# Side-chain swaps in a minibinder against an acyl carrier protein

A serine in an Asp-Ser-Leu motif, where acyl carrier proteins typically carry their phosphopantetheine arm, marked the site on this target, an acyl carrier protein from Actinomycetes. Acidic residues and exposed hydrophobic side chains surrounded it.

Target sequence: MTIETPTGDSFVDQVSFTIDDLRNLLRDAVGVEDGVDLDGRIEDVPFGDLGYDSLALIEMASHLKRTSGIVIPDDAAAELSSPRAAVEIINAHLADRDRSE

Starting 84-residue binder: SYTKEEVREIVREKEAAFDKDQYRYYVENGLSPKDPAQAPQRKAFYVAKEPMIREMLDFAEANGLGDEPRARMLRRYLRIIAAP

Here is the predicted structure of the unmutated complex.
């Protein structure tokens, strides 16, 4: 028995949604626009320049909720300007998920 | 006469405004991208924005950005406008 189940979860996995996690999320939830290299330096590129409009980001948020239970409020989804902003917002709501008791 | 950076800044402002308006329109009208019964309501948004869409696309094409993802997105909206 090598794994314990802690009650008050401060496990690193819950606070470490990364840019690579976002790349996978976009690929799985929406897909990748022709000619876009998601493995490149995308952090500060506006989503529109990567081919993702508001509708695509709504689909991404819906997929994230379904697969991970993380809820991005509608107001925050409208402010997802870049991958960096998205990673920050998602990490903020990863902690909020733990508050549902 | 505009530098590429100036063009990008102008387009980014218009694109951000368009995205905010698109999001608001969908939320305020309870629209879903999947519901075929709502297609005319979705189209009406793009019809109202057609001058802005064409201006942004014309600018992108004139400045060598016509094959960028942003330009392709704008062309998809024009196809929605043209659909019956």
């Amino acid at each position: 028995m090598t794994i314990e189940t802690p009650t008050g979860d401060s496990f690193v996995d819950q606070v470490s949604f990364t840019i690579d996690d976002l790349r996978n999320l976009l690929r799985d939830a929406v897909g990748v626009e022709d000619g876009v290299d998601l493995d490149g330096r995308i952090e500060d590129v506006p989503f529109g320049d990567l081919g993702y409009d508001s509708l695509a980001l709504i689909e991404m948020a819906s997929h994230l909720k379904r697969t991970s239970g993380i809820v991005i409020p509608d107001d925050a989804a409208a402010e997802l300007s870049s991958p960096r902003a998205a990673v920050e917002i998602i990490n903020a709501h990863l902690a909020d998920r733990d508050r549902s008791e | 006469s505009y530098t590429k950076e100036e063009v990008r800044e102008i387009v980014r402002e218009k694109e951000a405004a368009f995205d905010k308006d698109q999001y608001r329109y969908y939320v305020e009208n309870g629209l879903s991208p999947k519901d075929p019964a709502q297609a005319p309501q979705r189209k009406a948004f793009y019809v109202a924005k057609e001058p802005m869409i064409r201006e942004m696309l014309d600018f992108a094409e004139a400045n060598g950005l016509g094959d960028e993802p942003r330009a392709r997105m704008l062309r998809r909206y024009l196809r929605i406008i043209a659909a019956p």

All structures and changes in binding were computed, and none was measured experimentally. Every swap was made in the binder, on the running best, and was discarded unless described as carried forward.

## Trial 1: V7A, V11I, Y23F

V7A, V11I and Y23F together gave a large predicted gain and were carried forward. In helix 1, Phe23 kept the tyrosine's packing on target Ile58 and Ala78 but lost its contacts with Asp74, including a backbone hydrogen bond. Binder Asp19 now hydrogen-bonded to both the side chain and backbone of target Ser54. Positions 7 and 11 made no lasting target contact, and no swap could be credited individually.

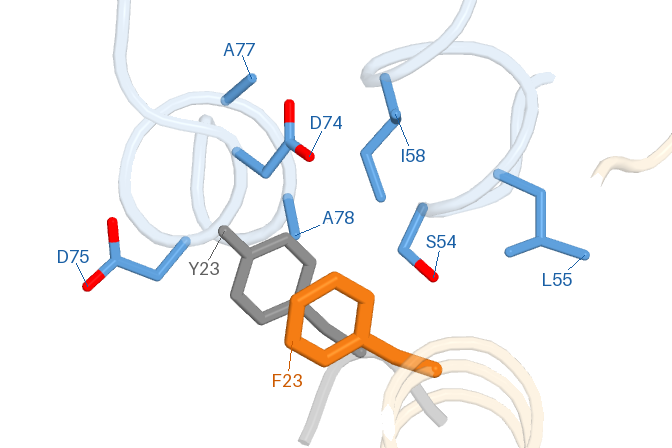
Y23F near target Ile58, Asp74 and Ala78, with the old side chain gray, the new one orange and target residues blue. The close-ups each come from a single predicted structure, whose polar contacts are dashed; a bond that most other predictions lack is treated as absent in the text.

## Trial 2: R12H, Y26D, K34Y

R12H, Y26D and K34Y were computed to be strongly unfavorable, and no reliable pose emerged. Binder Arg12 and Lys34 had formed salt bridges with target Asp49 and Glu59, while Tyr26 had rested on Leu55. Trading two positive charges for a negative one probably suited this acidic surface poorly.

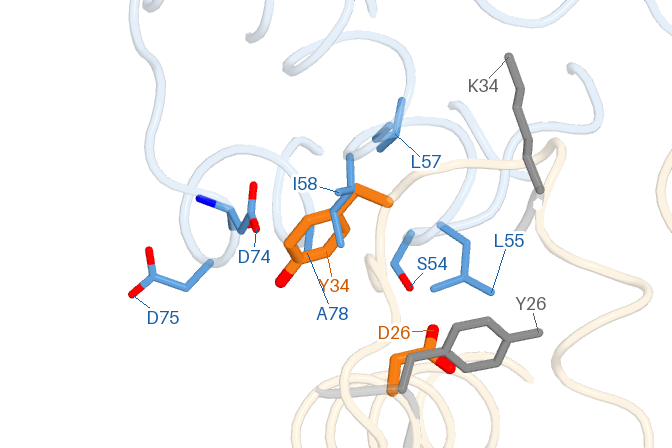
K34Y and Y26D overlaid on the earlier pose, near target Leu55 and Ile58.

## Trial 3: F23L, R70I

The calculation heavily disfavored F23L with R70I, leaving the binder's placement uncertain. Arg70, in binder helix 3, had lain against target Gly48 and paired with Asp49, an ionic interaction unavailable to isoleucine. Leucine also offered less surface than Phe23 to target Ile58 and Ala78.

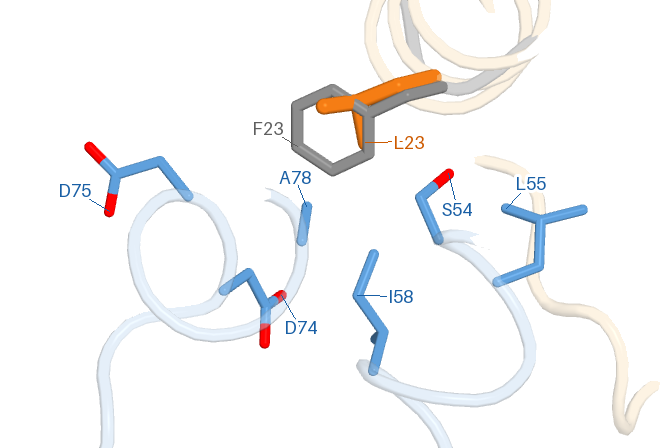
F23L overlaid on the earlier pose, near target Ile58 and Ala78.

## Trial 4: D19A, Y26F

D19A with Y26F was predicted to be deleterious. Phe26 still met target Leu55, but Ala19 only grazed Ser54. Losing the hydrogen bonds to that serine may have outweighed any relief from removing a negative charge beside target Asp53.

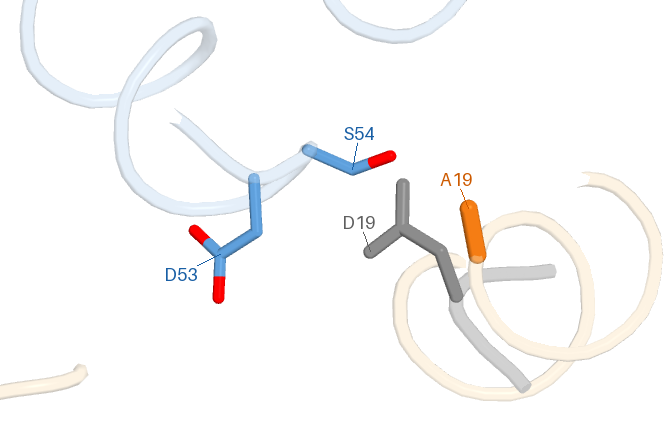
D19A beside target Asp53 and Ser54.

## Trial 5: D19S, Y26W, R70K

A large predicted loss followed D19S, Y26W and R70K. Binder Lys70 preserved the salt bridge to target Asp49, and Trp26 stayed on Leu55. The clearest change was at Ser19, perhaps too short to hydrogen-bond with target Ser54, though this left the size of the loss unexplained.

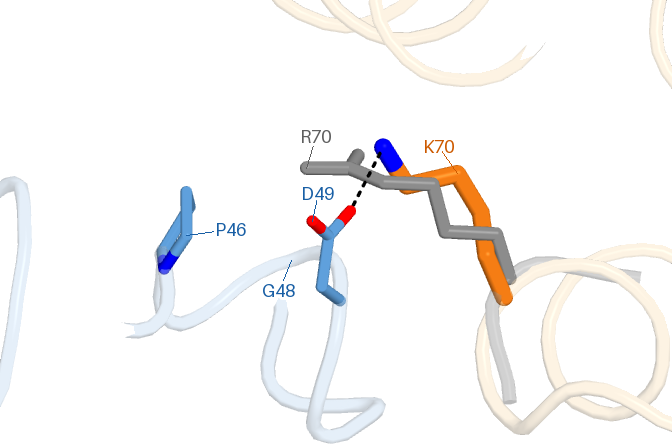
R70K beside target Gly48 and Asp49.

## Trial 6: D19E, R70I

D19E and R70I were expected to hurt considerably. Glu19 kept the charge but hardly reached target Ser54, and Ile70 made no stable contact. The binder shifted and its Arg12 also let go of target Asp49, leaving that aspartate without either arginine partner.

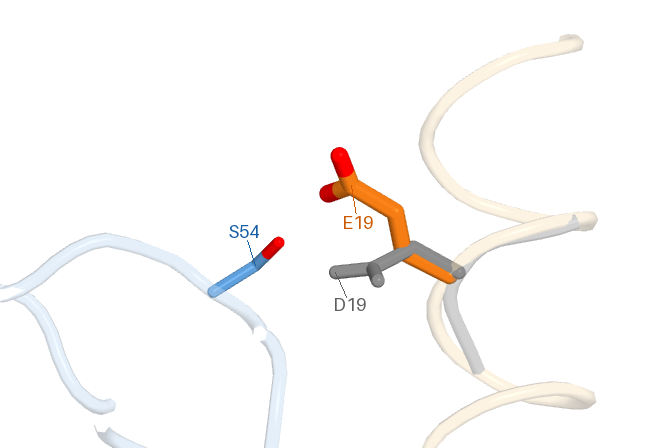
D19E near target Ser54, with the old binder superposed on the new pose.

## Trial 7: Q22K, P33R, Y77F

Q22K, P33R and Y77F were predicted to be strongly deleterious, with no dependable pose. Binder Gln22 and Tyr77 had both hydrogen-bonded to target Asp53, and loop residue Pro33 had brushed Leu55. Added positive charge apparently could not compensate for disturbing these contacts.

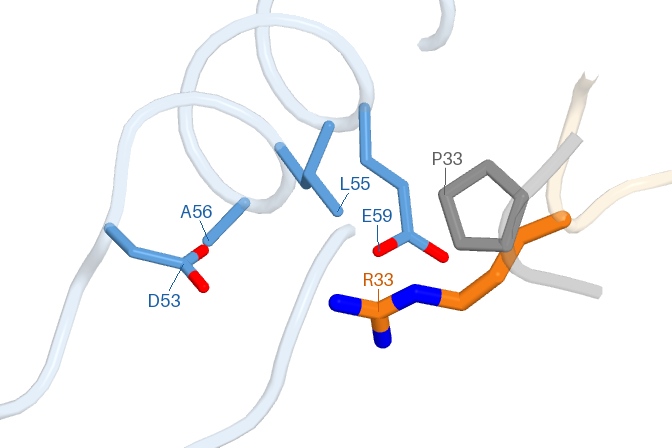
P33R overlaid on the earlier pose, near target Leu55 and Glu59.

## Trial 8: R12N, P33D, P69I

R12N, P33D and P69I brought a large predicted loss and an unresolved binding mode. Pro69, in binder helix 3, had nestled against target Val36, Asp49 and Leu50, where a branched side chain might fit differently. The other swaps removed a salt-bridging arginine and added an acid facing an acidic target.

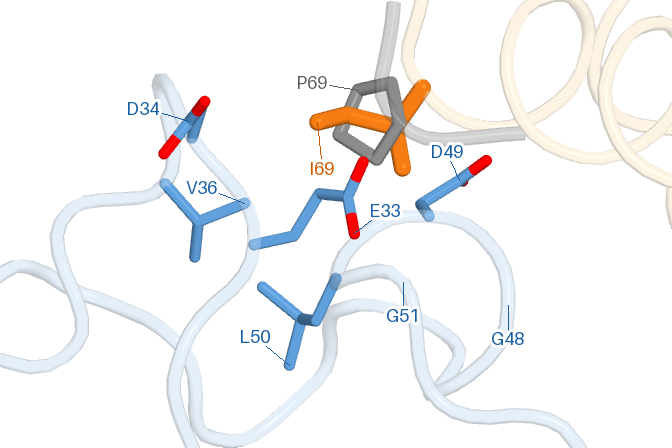
P69I near target Val36, Asp49 and Leu50.

## Trial 9: P69R, R70S

The pair P69R and R70S was computed to be highly unfavorable. The binder docked differently, with Arg69 just skimming target Gly48 and Ser70 disengaged. Moving the arginine one position along restored neither its salt bridge nor the proline's packing.

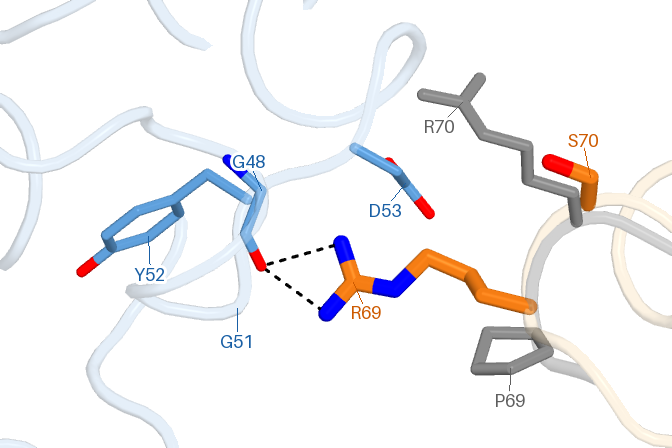
P69R and R70S near target Gly48 and Asp53, with the old binder superposed on the new pose.

## Trial 10: D21E, R70I, A83E

D21E, R70I and A83E were strongly disfavored by the calculation, which found no convincing pose. Binder positions 21 and 83 had lacked steady target contacts, making the loss of Arg70's bridge to target Asp49 the likeliest cause, although the extra negative charge could have contributed.

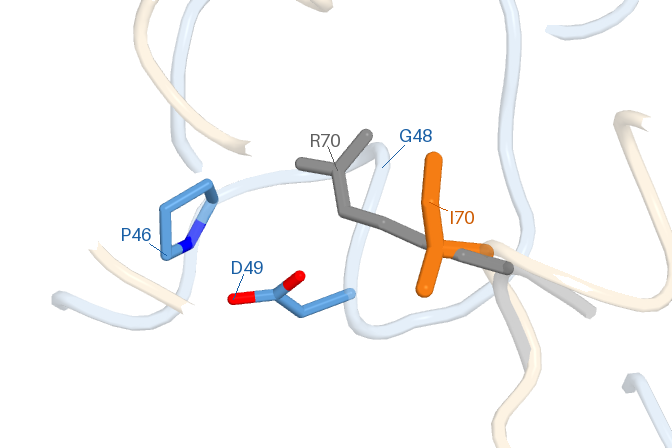
R70I near target Gly48 and Asp49.

## Trial 11: D19I, Y26F, R70F

D19I, Y26F and R70F were expected to hurt substantially. In a different pose, Ile19 touched target Ser54 without hydrogen bonding, Phe26 moved from Leu55 to Ile58 and Ser62, and Phe70 found no partner. Hydrophobic side chains seemed poor substitutes at these two polar contacts.

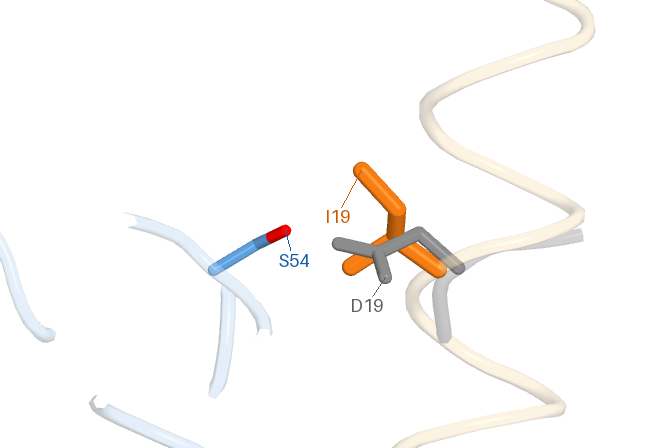
D19I near target Ser54, with the old binder superposed on the new pose.

## Trial 12: R12N, R70W

For R12N with R70W, the predicted loss was large. Both arginines had paired with target Asp49, whereas neither neutral replacement held any contact. The binder adopted another pose, suggesting that these salt bridges helped orient it.

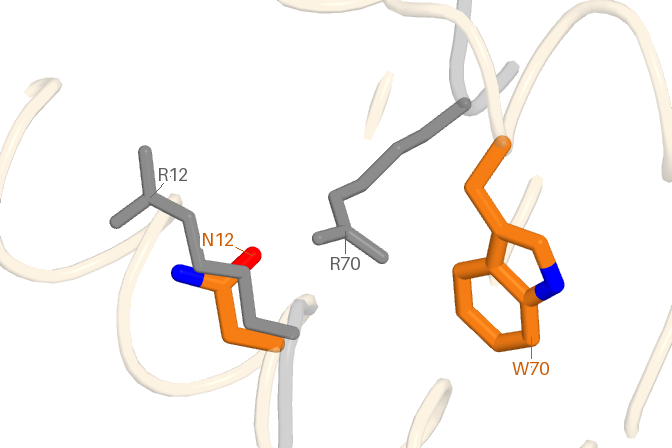
R70W and R12N, with the old binder superposed on the new pose and no target residue close enough to draw.

## Trial 13: Q22R, F23H

Q22R with F23H was computed to be unfavorable. Arg22 gained a salt bridge to target Asp53 and a hydrogen bond to Ser54, but binder Asp19 lost its bond to that serine's side chain. The more polar His23 left target Ile58 and Ala78 and only brushed Asp75, plausibly costing more than the new bridge returned.

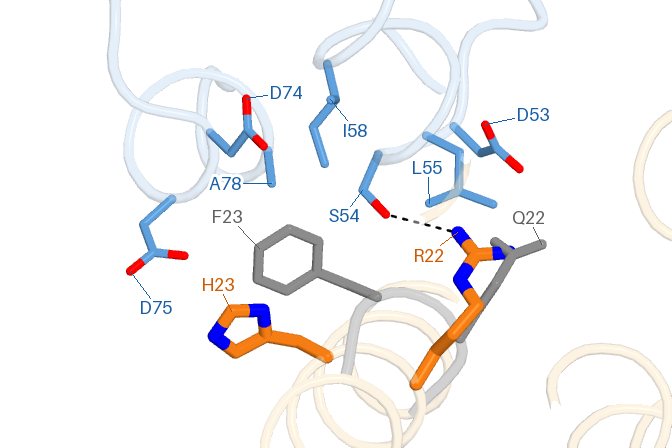
Q22R and F23H near target Asp53, Ser54, Ile58 and Ala78.

## Trial 14: Y26F, R70I

Y26F and R70I were predicted to be severely deleterious. The pose shifted, Phe26 slid from target Leu55 to Ile58, and Ile70 lay out of contact. Y26F had accompanied a smaller loss in trial 4, again pointing toward the missing arginine.

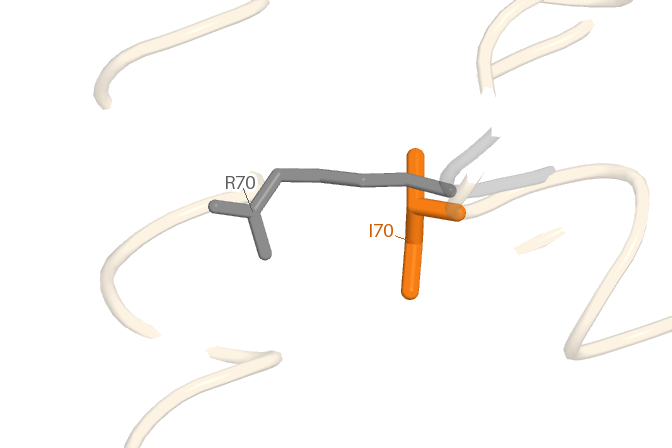
R70I, with the old binder superposed on the new pose and no target residue close enough to draw.

## Trial 15: Y2M, E15W

Y2M with E15W was predicted to be beneficial, and both were carried forward. Glu15, in binder helix 1, had made no lasting contact, whereas Trp15 lay against target Gly48 and Asp53. Binder Met73 also reached Gly48, and Phe23 reached target Asp74. Position 2 remained uninvolved, so the added packing and removal of an acid were the likely, though not isolated, causes.

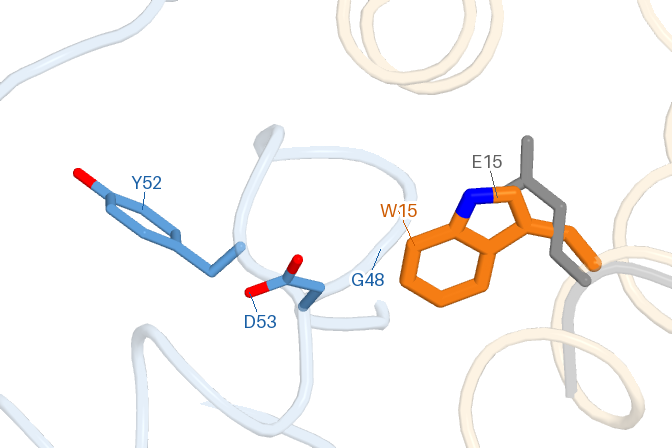
E15W beside target Gly48, Tyr52 and Asp53.

## Trial 16: D19R, R70H

The calculation strongly disfavored D19R with R70H and settled on no trustworthy pose. Arginine might have complemented target Asp53, but it displaced the compact aspartate that bonded to Ser54. His70, shorter and mostly neutral, was unlikely to sustain the bridge to target Asp49.

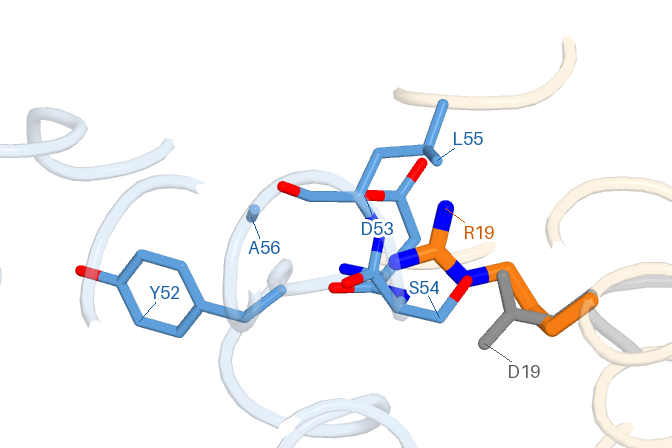
D19R overlaid on the earlier pose, near target Asp53 and Ser54.

## Trial 17: D19N, F23L

D19N and F23L produced a predicted loss. Asn19 retained both hydrogen bonds to target Ser54. Phe23 had covered target Ile58, Asp74, Asp75 and Ala78, but Leu23 reached only Ala78, making reduced packing the more evident explanation.

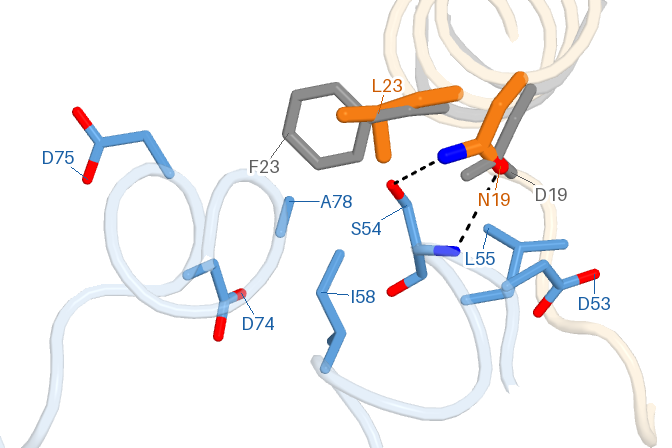
F23L and D19N near target Ser54, Ile58 and Ala78.

## Trial 18: W15S, R72Y

W15S with R72Y was expected to hurt. Tyr72 kept the arginine's contact with target Glu33 and added Asp34. However, Ser15 lost the tryptophan's contacts, and binder Met73 withdrew from target Gly48 and Tyr52, consistent with a bulky residue 15 supporting this patch.

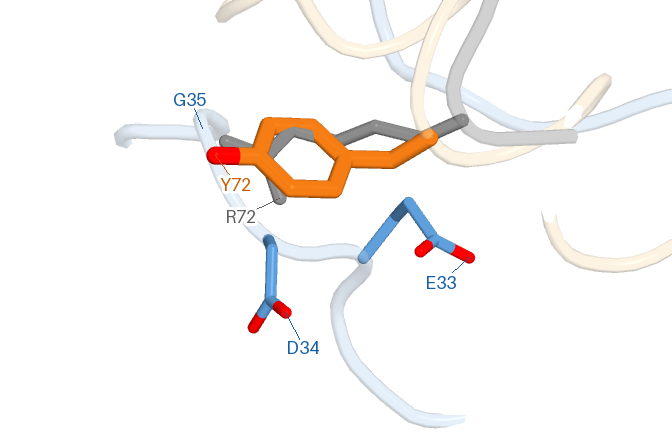
R72Y beside target Glu33 and Asp34.

## Trial 19: Q22N, Y77I

Q22N and Y77I were disfavored by the calculation. The shorter Asn22 only grazed target Asp53 and Leu55, and Ile77 made no persistent contact. Both hydrogen bonds to Asp53 disappeared, probably explaining the loss.

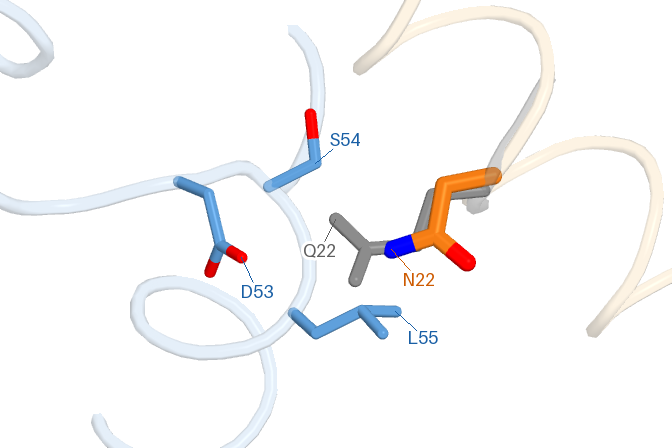
Q22N near target Asp53, Ser54 and Leu55.

## The final design and the target's preferences

The best design came from trial 15 and combined Y2M, V7A, V11I, E15W and Y23F. Its modelled interface was confident and represented a large predicted gain over the start.

Final sequence: SMTKEEAREIIREKWAAFDKDQFRYYVENGLSPKDPAQAPQRKAFYVAKEPMIREMLDFAEANGLGDEPRARMLRRYLRIIAAP

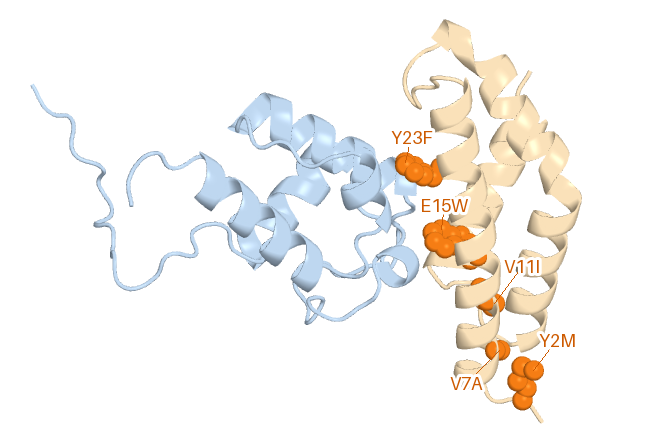
The final complex, with the target pale blue, the binder pale orange and side chains differing from the start as orange spheres.

The predictions favored a binder that met the target's acids with positive charges: Arg12 and Arg70 at target Asp49, Lys34 at Glu59, and Arg76 at Glu33. Every variant replacing Arg70 showed a large predicted loss, even with lysine, although each included other swaps. Around the central motif, they favored precise polar contacts, with binder Asp19 bonding to target Ser54, and binder Gln22 and Tyr77 to target Asp53.

The favored packing came from rings: Phe23 on target Ile58 and Ala78, Tyr26 on Leu55, Trp15 on Gly48 and Asp53, and Pro69 on Val36 and Leu50, with binder Met73 alongside target Gly51 and Tyr52. The calculations argued against shrinking these rings, removing hydrogen-bonding groups around the motif, adding acids near the interface, and above all leaving target Asp49 without its arginines.